Mutating a minibinder against a DUF1904 family protein

The target is a DUF1904 family protein from Agrobacterium. Its binding site is a helical surface where positively charged lysines and arginines lie alongside valines, a threonine and a glycine.

Target sequence: MPTIQIKSDISDLKKRRNICRKMTVIFGRLGVDVRHLLILWQPITQADIYPGPLSIAEMNKAWAGPIAYVSVAISNERSDSWRAQLLQELSDLFADGGRGEYVFIELLPVAASDFSTPMSRQHAPPKGVA

The binder is an 87-residue minibinder that faces this site with its first and third helices.

Starting sequence: LKEIEADYMDRMNPLFQKYEDLPPSDKKGKKKTKKQARALADEFYKEYYKAIQELAGEMSEEEIKKNEKNLRTVYGLFMWMIDQYDN

The predicted pose of the binder on its target:
Amino acid sequence: MPTIQIKSDISDLKKRRNICRKMTVIFGRLGVDVRHLLILWQPITQADIYPGPLSIAEMNKAWAGPIAYVSVAISNERSDSWRAQLLQELSDLFADGGRGEYVFIELLPVAASDFSTPMSRQHAPPKGVA
Amino acid sequence: LKEIEADYMDRMNPLFQKYEDLPPSDKKGKKKTKKQARALADEFYKEYYKAIQELAGEMSEEEIKKNEKNLRTVYGLFMWMIDQYDN
């Protein structure tokens, strides 16, 4: 069961919903049971992210593109090719046609035994699926 | 082929937004909007399948089968998402 945390300066709720629907399709096509998908959205500003000693607000005052930090807890049994495909599709999604200069994505492999959710406790997923 | 999926997702999103903006009491509008979304998903299926057939000479049998599976999966996801909305 993937758990996703998104820290981003996107404030428009309709845009967030569109992104979440697109993520649902990406994960579903990659074989995730989307009924178990959880996305947590957390707002941030340019002043909250430091790519080095200065925040984005300080070092790139004119930046008008997307800012996103995306952390995805996934099963540690997912293949390298699966992980690479997911990273590519998520990077493309959050870059939104740009180069993604401030789009940061990480995958956090988690063993099924280290994962406890209402769904995992009642309807334990197949081994290696998060 | 991924361009077709992305195009139809971009076209589906306004219909989902339209449904979300309708008053709770407007059951006719909600039902009509869901019907429009289902029709768009059916168009996606037809267009994607046609594209698989047109590109079949450039794909292995394995690639054709993988794309056909992806088509069915994404169509099912579109329909599942539509089903999450009350009539």

All structures and outcomes here are computed, not measured, with each effect judged by comparing predicted interfaces. Each step mutates the parent, meaning the best design so far. Residues belong to the binder unless identified as the target's.

1. Problem: Gln17 touches target Lys14 and hydrogen-bonds to target Asn18, Asn70 meets target Arg29, and Met81 rests on target Arg21 and Val25. What does Q17G/N70D/M81F do? Solution: The modelled interface improves, and this becomes the parent. Gly17 loses the hydrogen bond, Asp70 stays against target Arg29, and Phe81 adds target Thr24 to the methionine's contacts. The broad ring and the negative charge near an arginine may both help, but their contributions cannot be separated.

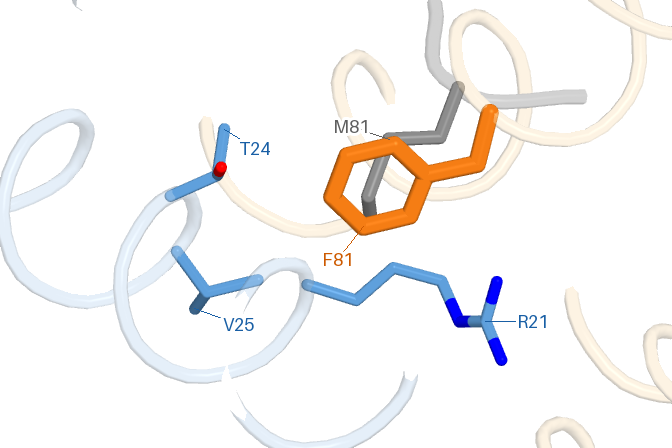
M81F beside target Arg21, Thr24 and Val25, with the old side chain gray, the new one orange and target residues blue. Only one of the repeated predictions is pictured each time, with dashes for its possible hydrogen bonds; only those that persist from model to model count as bonds in the text.

2. Problem: In helix 1, Asn13 touches target Asn18 and hydrogen-bonds to target Arg21. Glu20 forms salt bridges with target Arg17 and Arg21, and Asp21 with target Lys14. How does N13F/E20D/D21E fare? Solution: The predicted effect is strongly negative. Phe13 lies against target Asn18, Arg21 and Lys22 without the hydrogen bond, Asp20 pairs only with target Arg17, and Glu21 preserves its bridge. Depriving target Arg21 of polar partners is a likely cost.

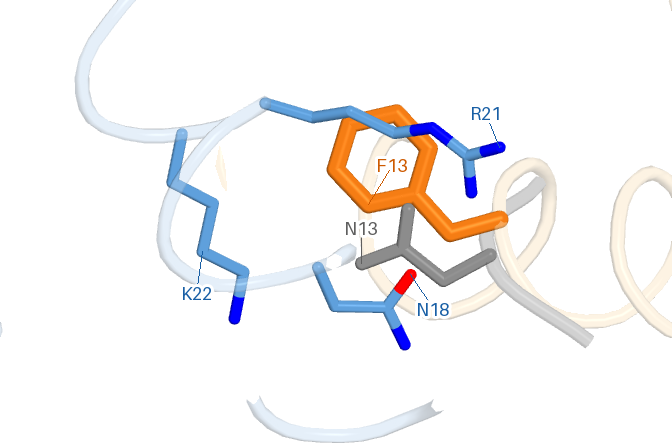
N13F with target Asn18, Arg21 and Lys22.

3. Problem: Lys2 pairs with target Glu89 but sits near the like-charged target Arg29, while Leu77 in helix 3 covers target Thr24, Val25 and Val34. What follows from K2G/L77V? Solution: The variant is a poorer predicted binder. Gly2 makes no lasting contact, and Val77 keeps the valines but misses target Thr24. The shorter reach, the lost salt bridge or both could be responsible.

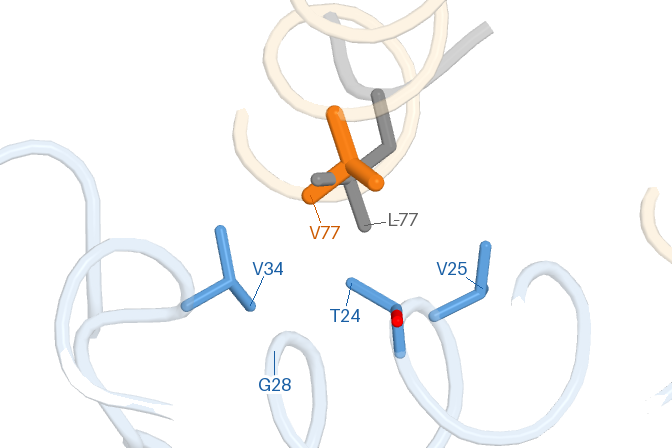
L77V with target Thr24, Val25, Gly28 and Val34.

4. Problem: Glu20 bridges target Arg17 and Arg21, and Asp70 leans on target Arg29. What happens with E20W/D70S? Solution: The modelled interface deteriorates sharply. Trp20 still touches target Arg17 and Ser70 still touches target Arg29, but the glutamate's salt bridges are gone. Removing two acidic groups probably suits this positive surface badly.

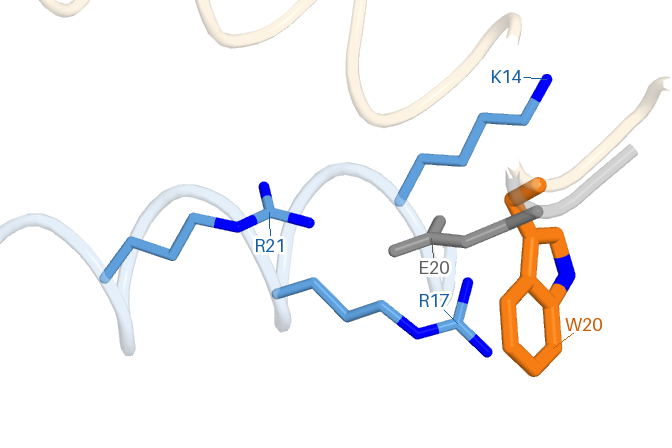
E20W near target Lys14, Arg17 and Arg21.

5. Problem: Glu5 touches target Val25 and pairs with target Arg29, while Leu77 and Phe81 together cover target Arg21, Thr24, Val25 and Val34. How does E5A/L77A/F81I compare? Solution: It is a much poorer predicted binder. Ala5 loses the salt bridge, Ala77 retains only target Val34, and Ile81 no longer reaches target Val25. Met9 and Phe78 pick up contact with that valine, but apparently cannot make up for three smaller side chains.

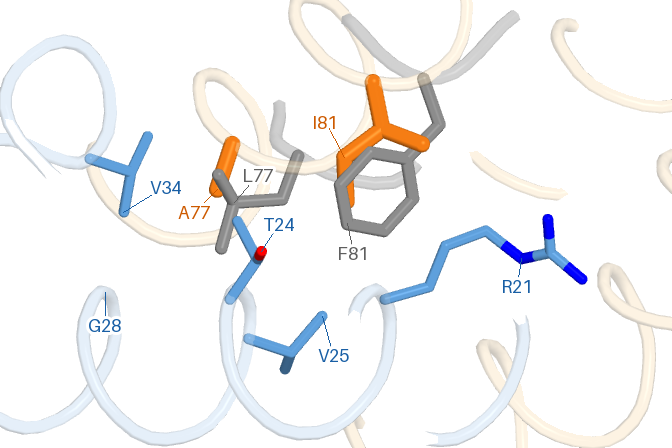
F81I and L77A with target Arg21, Thr24, Val25, Gly28 and Val34.

6. Problem: Phe16 and Phe81 both lie against target Arg21, and Phe81 also meets target Thr24 and Val25. What is the effect of F16M/F81L? Solution: A large negative effect is predicted. Met16 maintains its contact, whereas Leu81 only grazes the ring's former partners, and Leu77 loses target Thr24. Looser packing along helix 3 seems the likelier cause.

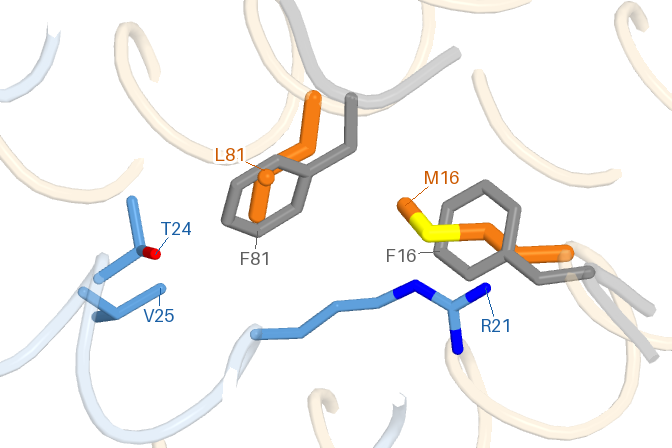
F81L and F16M with target Arg21, Thr24 and Val25.

7. Problem: Lys2 pairs with target Glu89, and Leu77 spans target Thr24, Val25 and Val34. What does K2S/L77V bring? Solution: The modelled interface deteriorates. Ser2 has no stable partner, and Val77 again falls short of target Thr24. The resemblance to step 3 suggests that glycine's flexibility was not the whole problem there, though neither step isolates L77V.

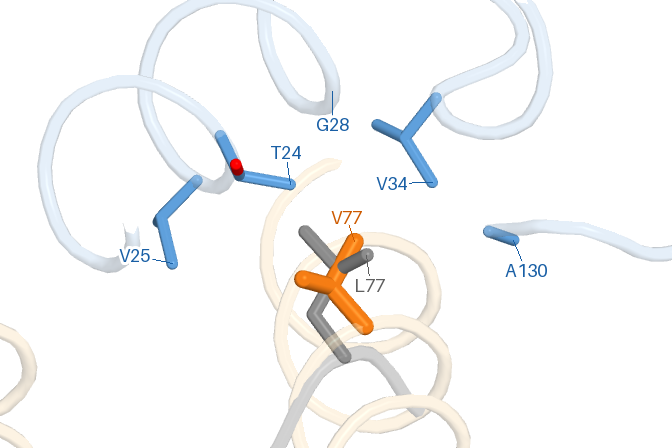
L77V with target Thr24, Val25, Gly28, Val34 and Ala130.

8. Problem: Leu77 sits on target Thr24, Val25 and Val34, while Phe78 only brushes target Val25. How does L77K/F78L turn out? Solution: The result is a far poorer predicted binder. Lys77 touches only target Val34, and Leu78 has no consistent contact. A charged side chain is probably ill suited to this largely nonpolar patch, where it would have to shed water.

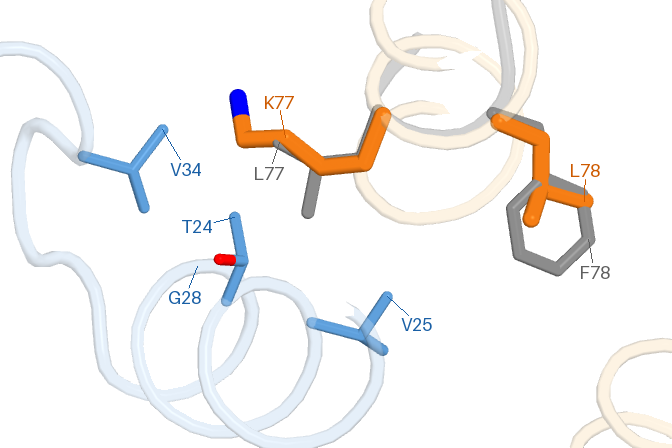
L77K and F78L with target Thr24, Val25, Gly28 and Val34.

9. Problem: Lys2 and Asp10 form salt bridges with target Glu89 and Lys22 respectively, and Asn13 hydrogen-bonds to target Arg21. What comes of K2E/D10Y/N13S? Solution: The predicted effect is negative. Glu2 and Tyr10 find no regular partner, and Ser13 just skims target Asn18 and Arg21. The lost polar links along helix 1 plausibly explain the decline.

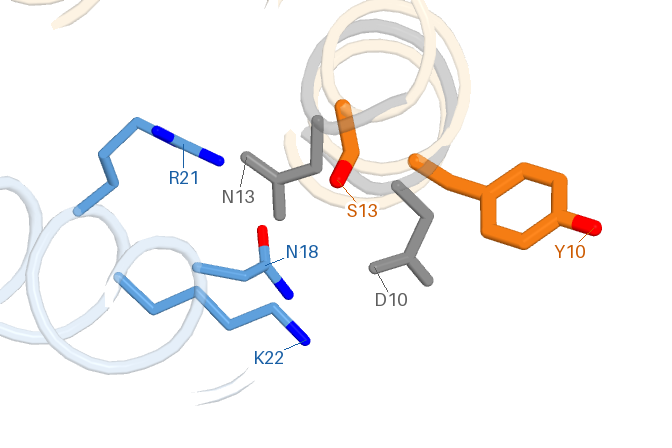
N13S and D10Y with target Asn18, Arg21 and Lys22.

10. Problem: Pro14 lies within helix 1 without a lasting target contact, and Phe16 rests on target Arg21. What does P14A/F16L do? Solution: This is a better predicted binder and becomes the parent. Ala14 also stays out of contact, and Leu16 still meets target Arg21, so the contacts do not explain the gain. Replacing proline, which interrupts helical backbone hydrogen bonds, may steady the helix, but the leucine could also contribute.

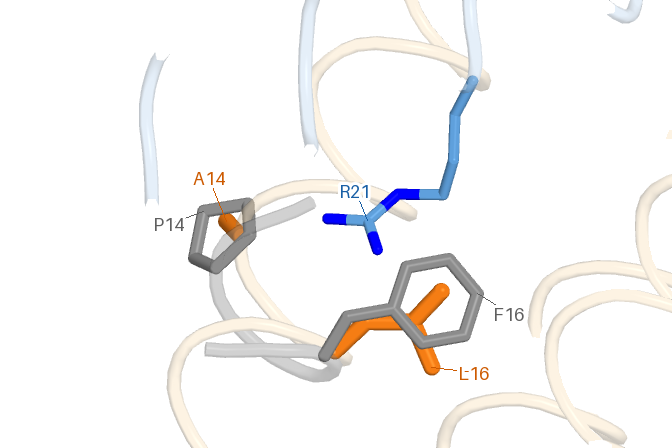
F16L and P14A with target Arg21.

11. Problem: Leu16 touches target Arg21, and Phe81 covers target Arg21, Thr24 and Val25. How does the interface respond to L16W/F81Y? Solution: In the model it deteriorates greatly. Trp16 keeps its contact, and Tyr81 gains a hydrogen bond to target Thr24 but leaves target Val25. Val74, Leu77 and Trp80 each lose contact with a target valine, suggesting that the larger side chains unsettle the nonpolar fit.

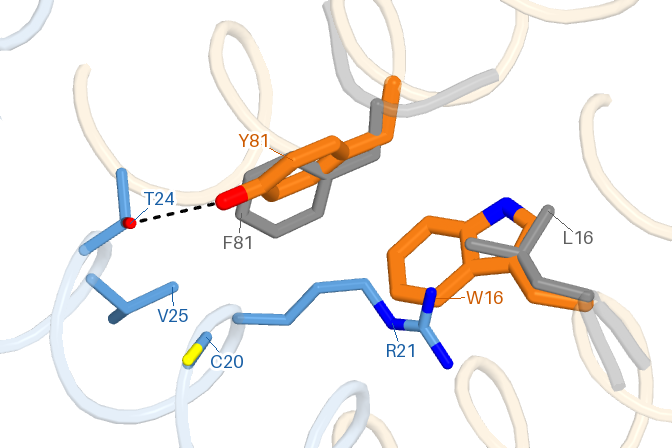
F81Y and L16W with target Cys20, Arg21, Thr24 and Val25.

12. Problem: Trp80 lies on target Val34, next to Phe81 on target Arg21, Thr24 and Val25. What results from W80Y/F81M? Solution: The predicted effect is heavily negative. Tyr80 reaches target Val34 and Arg35, while Met81 misses target Val25 and Leu77 slips off target Thr24. This fits a preference for phenylalanine at position 81, although losing the tryptophan may matter too.

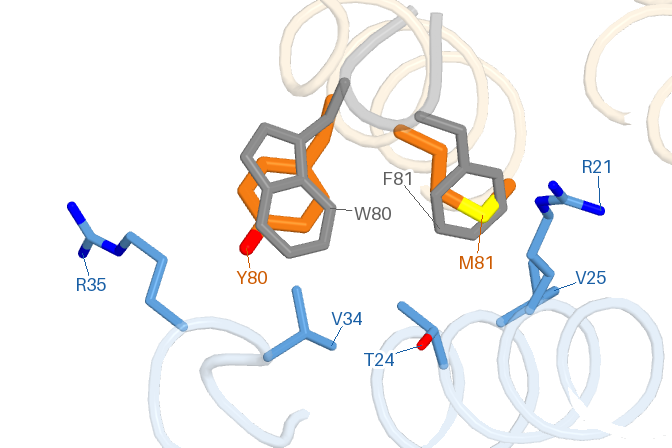
F81M and W80Y with target Arg21, Thr24, Val25, Val34 and Arg35.

13. Problem: Asn13 hydrogen-bonds to target Arg21, and Glu20 pairs with target Arg17 and Arg21. Where does N13H/E20A lead? Solution: It gives a much poorer predicted binder. The model cannot place it reliably on the target, so no new contacts can be described. Alanine cannot form salt bridges, which may leave helix 1 without an anchor.

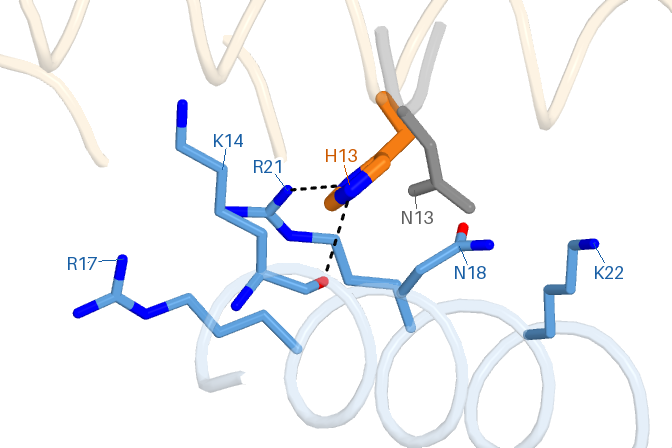
N13H with target Lys14, Arg17, Asn18, Arg21 and Lys22.

14. Problem: Asn13 meets target Asn18 and Arg21, Asp21 pairs with target Lys14, and Phe81 covers target Arg21, Thr24 and Val25. What about N13F/D21E/F81W? Solution: The modelled interface deteriorates severely. Glu21 and Trp81 keep their predecessors' partners, but Phe13 gives up the hydrogen bond, and Met9 loses target Arg21. Both losses also occurred in step 2, which casts suspicion on N13F without isolating it.

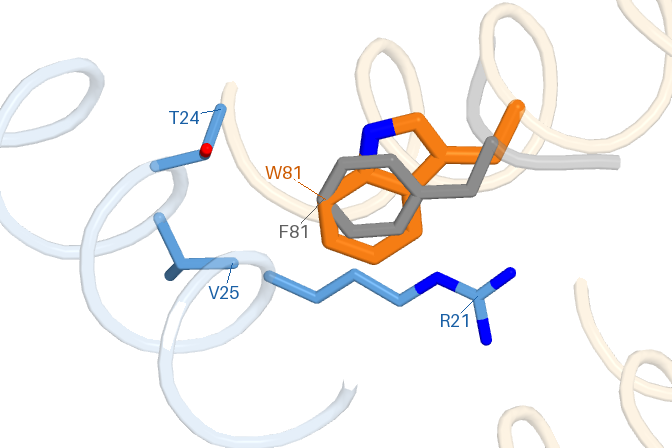
F81W with target Arg21, Thr24 and Val25.

15. Problem: Leu16 lies along target Arg21, and Glu20 bridges target Arg17 and Arg21. How does L16D/E20D fare? Solution: Its predicted effect is large and negative. Asp16 forms salt bridges with both arginines, yet target Arg21 loses its bridge to position 20 and its hydrogen bonds to Asn13 and Tyr85. The new charge pairs appear not to compensate for the disrupted network, and aspartate is also a weak helix former.

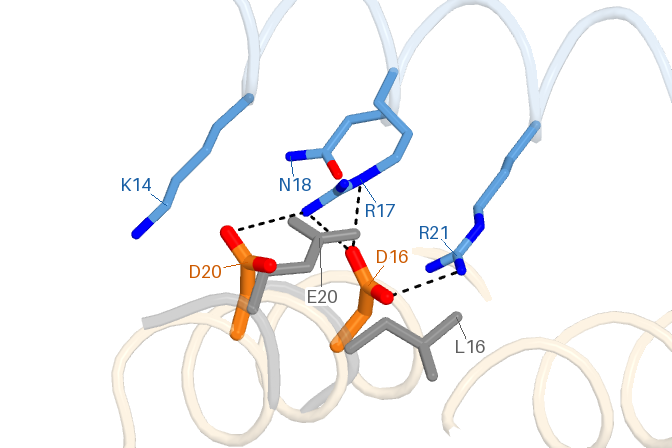
E20D and L16D with target Lys14, Arg17, Asn18 and Arg21.

16. Problem: Glu5 pairs with target Arg29, Asn13 meets target Asn18 and Arg21, and Val74 touches target Val25 and Arg29. What does E5R/N13D/V74S produce? Solution: It yields a poorer predicted binder. Asp13 hydrogen-bonds to target Asn18 and forms a salt bridge with target Arg21, but Arg5 puts positive charge beside target Arg29, and Ser74 scarcely reaches the target. Repulsion and lost packing may outweigh any benefit from Asp13.

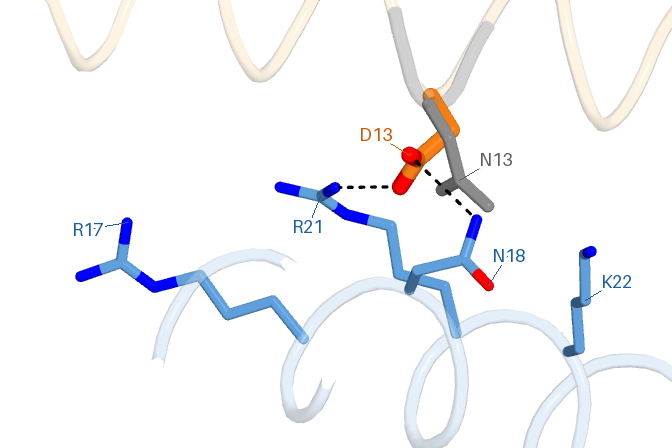
N13D with target Arg17, Asn18, Arg21 and Lys22.

The best design overall comes from step 10 and carries P14A/F16L/Q17G/N70D/M81F. It is a far better predicted binder than the starting design, and its interface is modelled with confidence.

Final sequence: LKEIEADYMDRMNALLGKYEDLPPSDKKGKKKTKKQARALADEFYKEYYKAIQELAGEMSEEEIKKNEKDLRTVYGLFMWFIDQYDN

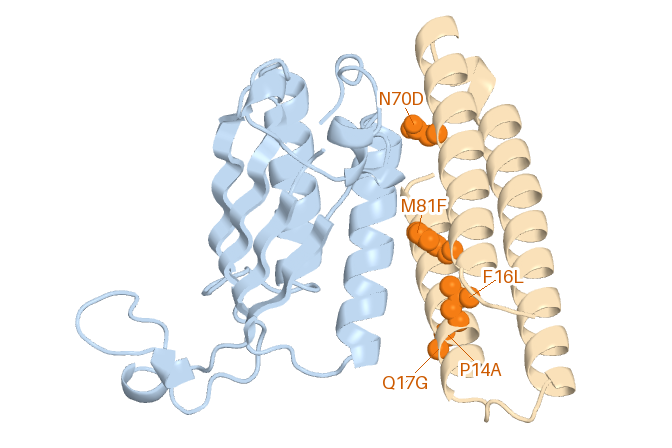
The final complex, with the target pale blue, the binder pale orange and side chains that differ from the start as orange spheres.

The predictions favor an acidic face on helix 1, with Glu5 pairing with target Arg29, Asp10 with target Lys22, Glu20 with target Arg17 and Arg21, and Asp21 with target Lys14. Target Arg21 appears central, also taking hydrogen bonds from Asn13 and Tyr85 and nonpolar contact from Met9, Leu16 and Phe81. Alanine at position 14 and leucine at 16 are favored as a pair.

On helix 3, they favor closely fitting hydrophobic side chains, with Val74, Leu77, Trp80 and Phe81 covering target Thr24, Val25 and Val34, and Asp70 beside target Arg29. Because mutations came in groups, each single-position preference is an inference. With that caution, the predictions argue against shortening or neutralizing Glu20, placing a ring at position 13, shrinking or charging Leu77, replacing Phe81, or putting positive charge at position 5.